# Fitting a minibinder to a Lactobacillus recombinase

The surface we set our eyes on belonged to a Tyr recombinase domain-containing protein from Lactobacillus. Its helices and loops formed a hydrophobic patch bordered by lysines and arginines, which a 69-residue minibinder covered mainly with its second and third helices.

The target sequence: MKHKDTRPITDPIILKKFLKHLREDTSMGERNYAIFQTGKATLLRVSDVLALKKNDVFQANGRVKKNAYIVDKKTKKPNRLYLTPVRDVLEDYYDWLQEYEKKHPYTKLFSSEWLFPSSRRLGEDVPIRENSFYRICHQTELKIGVNWIGSHSMRKTGAFMVYQQTNHNTALVMKMLNHSSEAMTLR

The starting binder: VKFSPEIQEIIEEAAREVAEAVRRGASDLEQLLLIEDGIDAAEENGVDPDDAGAVFDAIVERAKELLRQ

Predicted complex (target, then binder):
Amino acid sequence: MKHKDTRPITDPIILKKFLKHLREDTSMGERNYAIFQTGKATLLRVSDVLALKKNDVFQANGRVKKNAYIVDKKTKKPNRLYLTPVRDVLEDYYDWLQEYEKKHPYTKLFSSEWLFPSSRRLGEDVPIRENSFYRICHQTELKIGVNWIGSHSMRKTGAFMVYQQTNHNTALVMKMLNHSSEAMTLR
Amino acid sequence: VKFSPEIQEIIEEAAREVAEAVRRGASDLEQLLLIEDGIDAAEENGVDPDDAGAVFDAIVERAKELLRQ
């Protein structure tokens, strides 16, 4: 029977192992790490994380904006992203992209309009595909011996952290997931 | 809003998972994330994103019905 859908990573030991392998196991690890940390920080769906552009996130000088304003690709609703929790990761990633393109100029990773460009589609300026990121997460979970982590775990892990850090503020979590339901009343 | 039989089955499955979570004392967050999985499944099967609130409400109402049994 196939593994069911992904879960939040609530165990800090497992999260640390997962992030370490995600970052270190491939040549594109800095991109993959930045993807996960961005989804975790913003609670965006994978498809919306991968649709982010550098100009949504970075000022002209390479500094990360405090807030990014996007239209959610799936729901068509405006969404304001608070980037401060992921600023250091993204500024490190910006520097990594510059160095990577210096060493590998045909990749155009820094020159791409996409925040998370594909490294496999030379001659095309496109983001990494959702299925590619899903496979990366799956390969990483196999390395740490679990079967319930995937690309959707970054959003869910972010929701868990907000919930814990805000004294179980479910209304804030729902707002960050970009939903407008009036009440959560099951408990 | 009226949902197709396929979407109604998605709502029913999500509601069963939520009700089971409530019975075992799962947190408000776990319940919310189960509802979000149900909404994602409904949207993957053709539900308009503008109707996500209606799917949310349908899952919650059905879960409440299941808990009264």

Every structure and outcome here came from a computer's prediction of the interface, and none was confirmed by experiment. In each round, a script made changes to the best binder so far, the incumbent.

## The hydrophobic patch and its border

Round 1 tried Asp28Leu/Leu29Glu/Phe56Arg, and predicted affinity fell sharply. Binder Leu29 had rested on target Ala159, Phe160 and Tyr163, and binder Phe56 on Met174, Ser181 and Met184 of the target. The variant could not be placed reliably. Charges on these largely oily surfaces were the likely trouble, though no change was isolated.

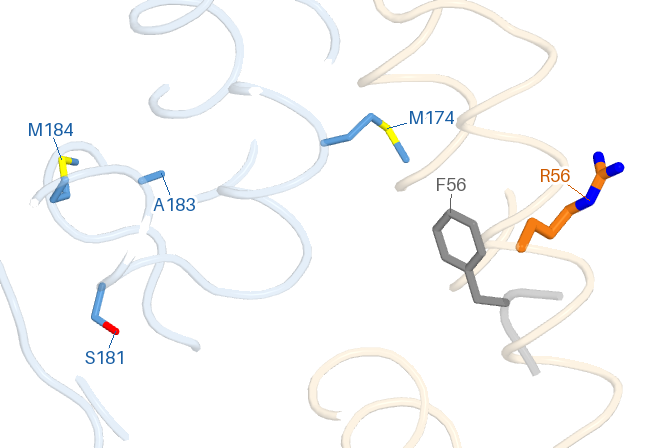
Phe56Arg near target Met174 and Met184, with the old side chain gray, the new one orange and target residues blue. In every panel, a dashed line is a polar contact in that particular model; the text goes by what most predictions agree on, which may be fewer bonds.

In round 2, Asp37Asn/Val60Tyr was predicted to be tolerated, without displacing the incumbent. A hydrogen bond replaced position 37's salt bridge to target Lys156, which paired with binder Asp40 instead, perhaps compensating. The tyrosine kept target Leu186 and also reached Met184.

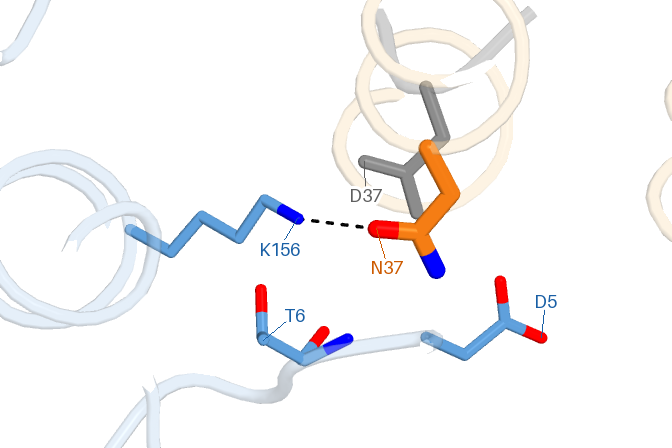
Asp37Asn beside target Asp5 and Lys156.

Round 3, Lys64Thr, ranked about level and was set aside. The shorter side chain lost target Leu186, while the pose shifted and binder Asp50 paired with target Lys77. The lysine's contact seemed dispensable.

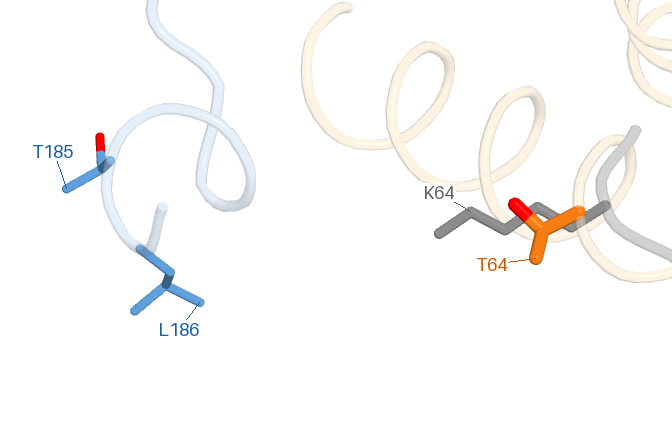
Lys64Thr beside target Thr185 and Leu186.

Round 4 brought Ile35Glu/Ile39His/Glu43Ser, which ranked lower. Binder Ile35 had leaned on target Met184, and binder Glu43 had paired with target Arg45 and Lys74. No dependable pose emerged, so a charge against the methionine was only a plausible culprit.

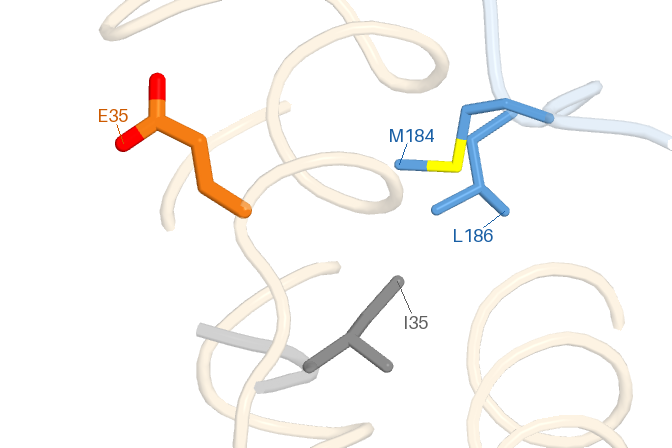
Ile35Glu, laid onto the earlier design's pose, near target Met184 and Leu186.

## The basic rim and neighbouring loops

With Glu43Gln in round 5, predicted affinity hardly moved, and the incumbent stayed. The amide gave up the salt bridges to target Arg45 and Lys74 but still lay against that lysine. In the shifted pose, binder Asp57 paired with target Arg187, possibly offsetting the loss.

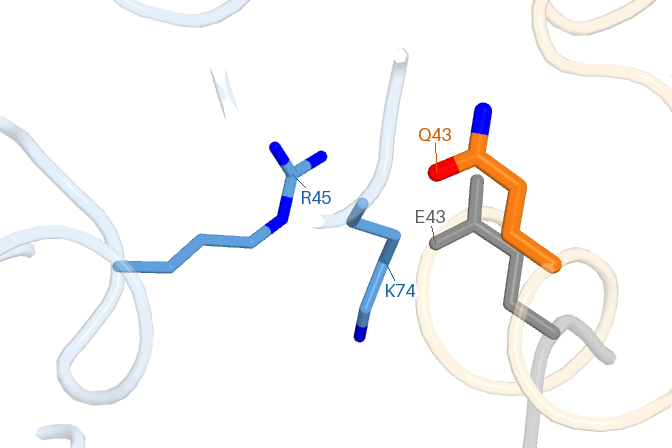
Glu43Gln beside target Arg45 and Lys74.

Round 6, Glu36Asn, was predicted to be tolerated but was not kept. The glutamate had formed a salt bridge with target Arg155 and a hydrogen bond with target His179; asparagine retained only contact with target Leu177. A shift that again paired binder Asp50 with target Lys77 may have compensated.

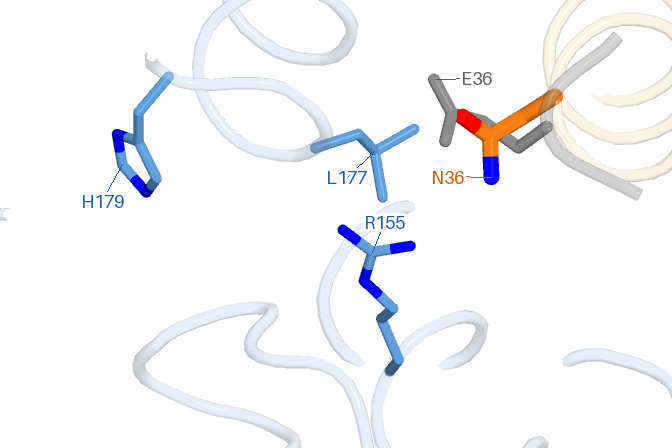
Glu36Asn among target Arg155, Leu177 and His179.

Asp57Thr, in round 7, left the ranking essentially unchanged and the starting design in place. Aspartate had only grazed target Ser181, and threonine only grazed target Ala183, so little seemed at stake.

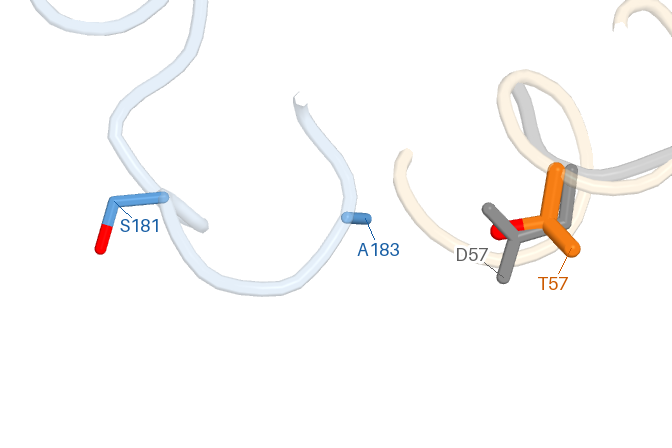
Asp57Thr near target Ser181 and Ala183.

Round 8 tried Glu43Leu/Ala52His, which ranked higher and became the incumbent. Leucine surrendered the salt bridges but stayed against target Lys74, which now paired with binder Glu44. Where alanine had made no lasting contact, histidine reached target Thr75 and hydrogen-bonded to target Ser180. That reach into polar loops plausibly helped, although the two changes were not separated.

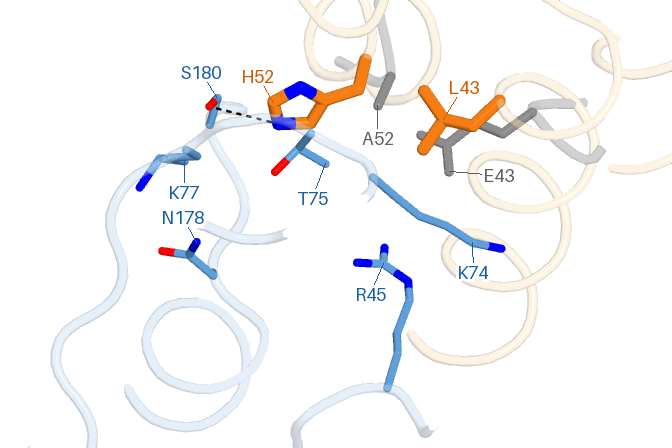
Ala52His and Glu43Leu with target Arg45, Lys74, Thr75 and Ser180.

Round 9 introduced Gly53Asp, and predicted affinity rose, so it too was carried forward. Glycine had scarcely met the target. Aspartate formed a salt bridge with target Lys77 and a hydrogen bond to the backbone of target Ser180, suggesting that a short acid suited this spot.

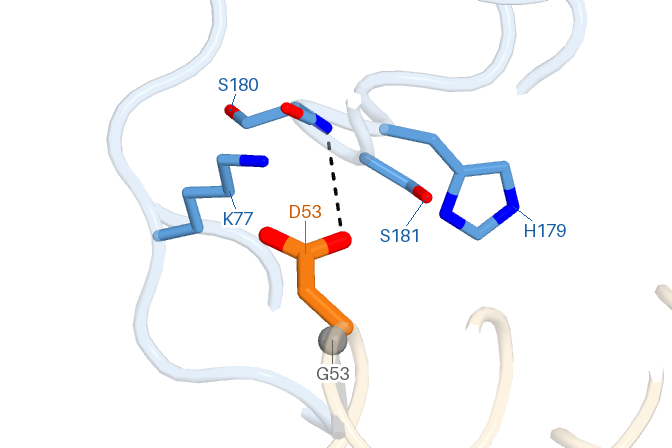
Gly53Asp near target Lys77 and Ser180.

Pro49Asp, in round 10, was predicted to be severely damaging. The proline, in a binder loop, had sat against target Thr75; aspartate merely brushed that residue and its flanking lysines. Nearby positive charge apparently could not make up for proline's fit, or perhaps its rigidity.

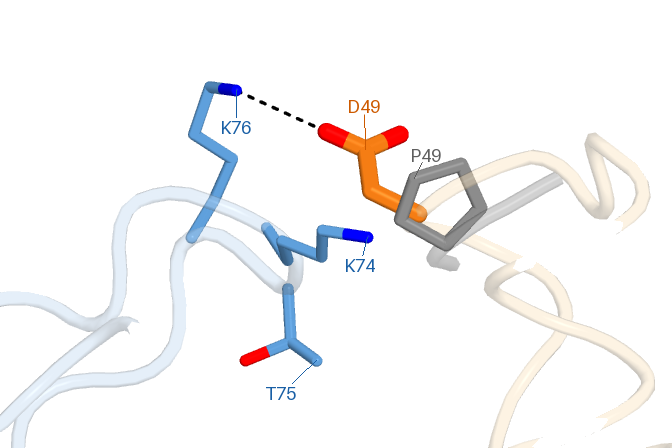
Pro49Asp beside target Lys74, Thr75 and Lys76.

## The binder's helical face and its edges

Round 11 combined Glu17Arg/Leu32Tyr/Val60Ala and ranked far lower, with no trustworthy pose. Binder Leu32 had nestled among target Val173, Met174 and Leu177, and binder Val60 had met target Ala183; position 17 had no regular partner. Tyrosine may have crowded the patch while alanine removed support.

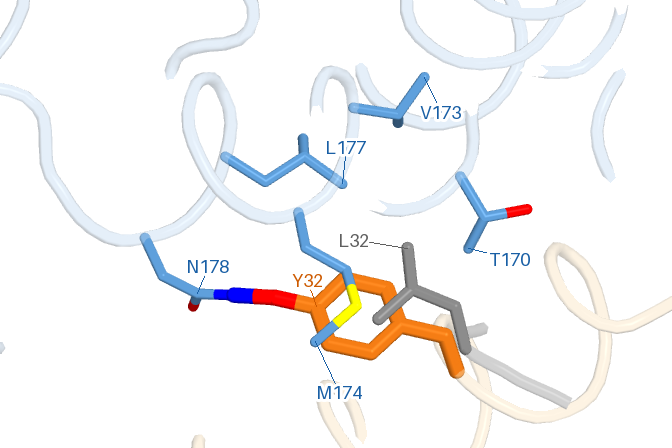
Leu32Tyr among target Val173, Met174 and Leu177.

In round 12, His52Leu/Asp53Gly/Leu67Ala lowered predicted affinity. Position 52 kept target Thr75 but lost Lys77, and glycine erased the aspartate's bonds to target Lys77 and Ser180. Binder Leu67 had been marginal, so undoing round 9 probably explained at least part of the fall.

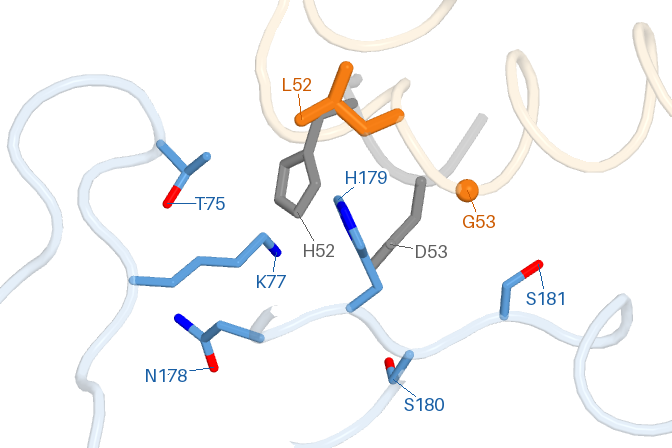
Asp53Gly and His52Leu near target Thr75, Lys77 and Ser180.

Round 13, Arg16Gln/Glu44Asp, ranked alongside the incumbent and was not adopted. Position 16 had no stable contact either way. Binder Glu44 by now only skimmed target Lys74, and aspartate restored the salt bridge without evident benefit.

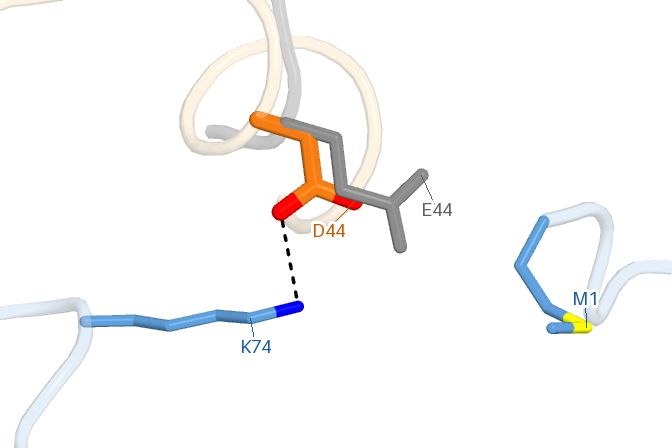
Glu44Asp beside target Met1 and Lys74.

Round 14 tried Ile39Leu/Glu44Asp/Asp50Lys, which was predicted to be advantageous and became the incumbent. Binder Asp44 paired with target Lys74, and binder Gln31 gained target Leu186. Yet position 39 still only brushed target His179, position 50 had no steady partner, and binder Asp53 lost its bonds. The contacts did not explain the gain, especially as Glu44Asp had brought none in the previous combination.

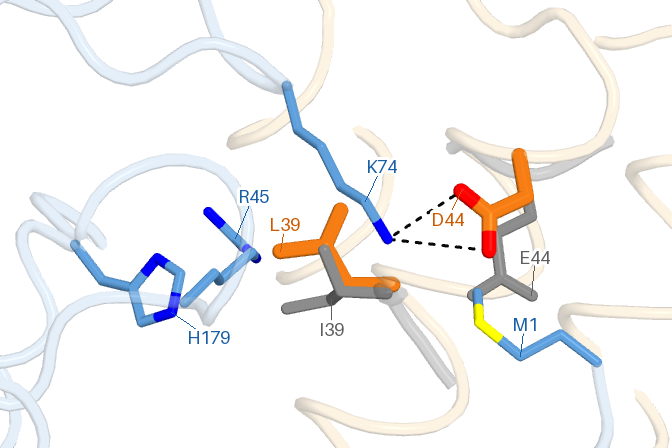
Glu44Asp and Ile39Leu with target Arg45, Lys74 and His179.

With Glu36Gln/Asp57Leu in round 15, predicted affinity dropped steeply. Glutamine kept the hydrogen bond to target His179 but lost salt bridges to target Arg45 and Arg155. Leucine abandoned target Ser181 and Ala183, which binder Asp57 had by now engaged. Both positions had earlier tolerated losing their charge, so the cost may have come from these particular replacements, their combination or the altered interface.

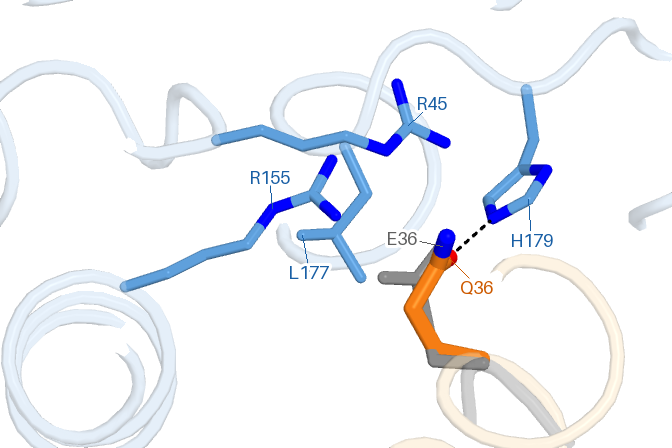
Glu36Gln among target Arg45, Arg155 and His179.

Round 16, Glu36Lys/Leu43Phe/Asp53Glu, was predicted to be heavily damaging and gave no reliable placement. Lysine where an acid had joined target Arg45 and Arg155 suggested repulsion, though the larger side chains at binder positions 43 and 53 could also have contributed.

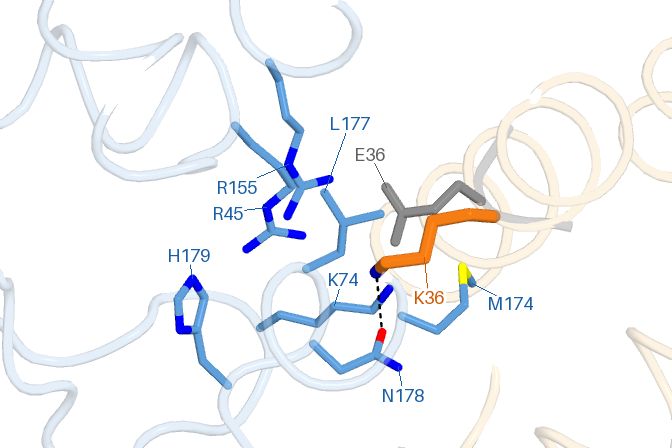
Glu36Lys near target Arg45, Arg155 and His179.

Round 17 tested Arg16Gln alone, and it ranked about the same, leaving the incumbent in place. Neither side chain held a contact with the target, which fitted that result.

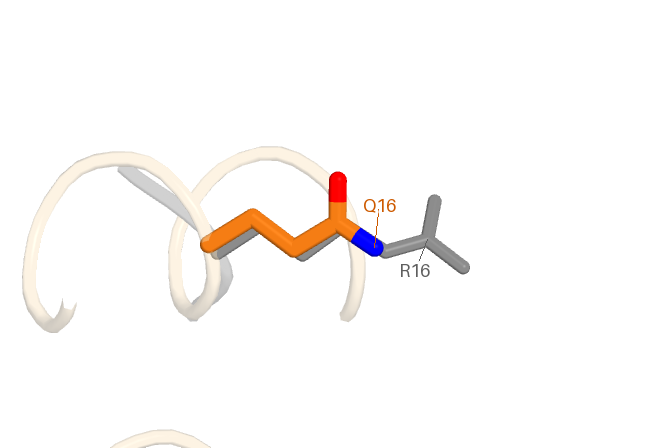
Arg16Gln, with no target residue close enough to be drawn.

## The whole interface

The best design was the one from round 14, carrying Ile39Leu/Glu43Leu/Glu44Asp/Asp50Lys/Ala52His/Gly53Asp. It ranked far above the start, with a confidently predicted interface.

Its sequence: VKFSPEIQEIIEEAAREVAEAVRRGASDLEQLLLIEDGLDAALDNGVDPKDHDAVFDAIVERAKELLRQ

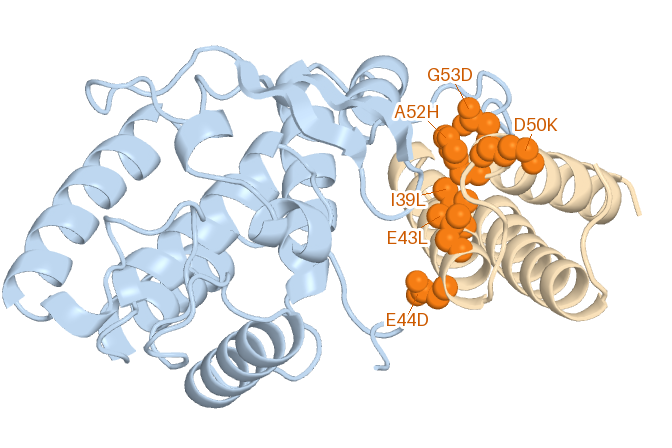
The final complex, with the target pale blue, the binder pale orange and side chains that differ from the start as orange spheres.

So what did this target want? The predictions favored a hydrophobic centre, with binder Leu29, Leu32, Ile35 and Phe56 covering the patch around target Phe160, Met174 and Met184. Combinations that put charge or tyrosine at those positions ranked lower, though none isolated the cause.

Around that centre, the favored design set acids at binder positions 36, 37, 40 and 44 against target Arg45, Lys74, Arg155 and Lys156. Individual salt bridges were often negotiable, and position 43 accepted glutamine or leucine. At the target's loops, the predictions favored binder Pro49, aspartate over glycine at 53, and His52 together with Leu43. They argued against an aspartate at 49 and, with the doubt that attends combined changes, against reversing the charge at 36 or removing the acids at 36 and 57 together.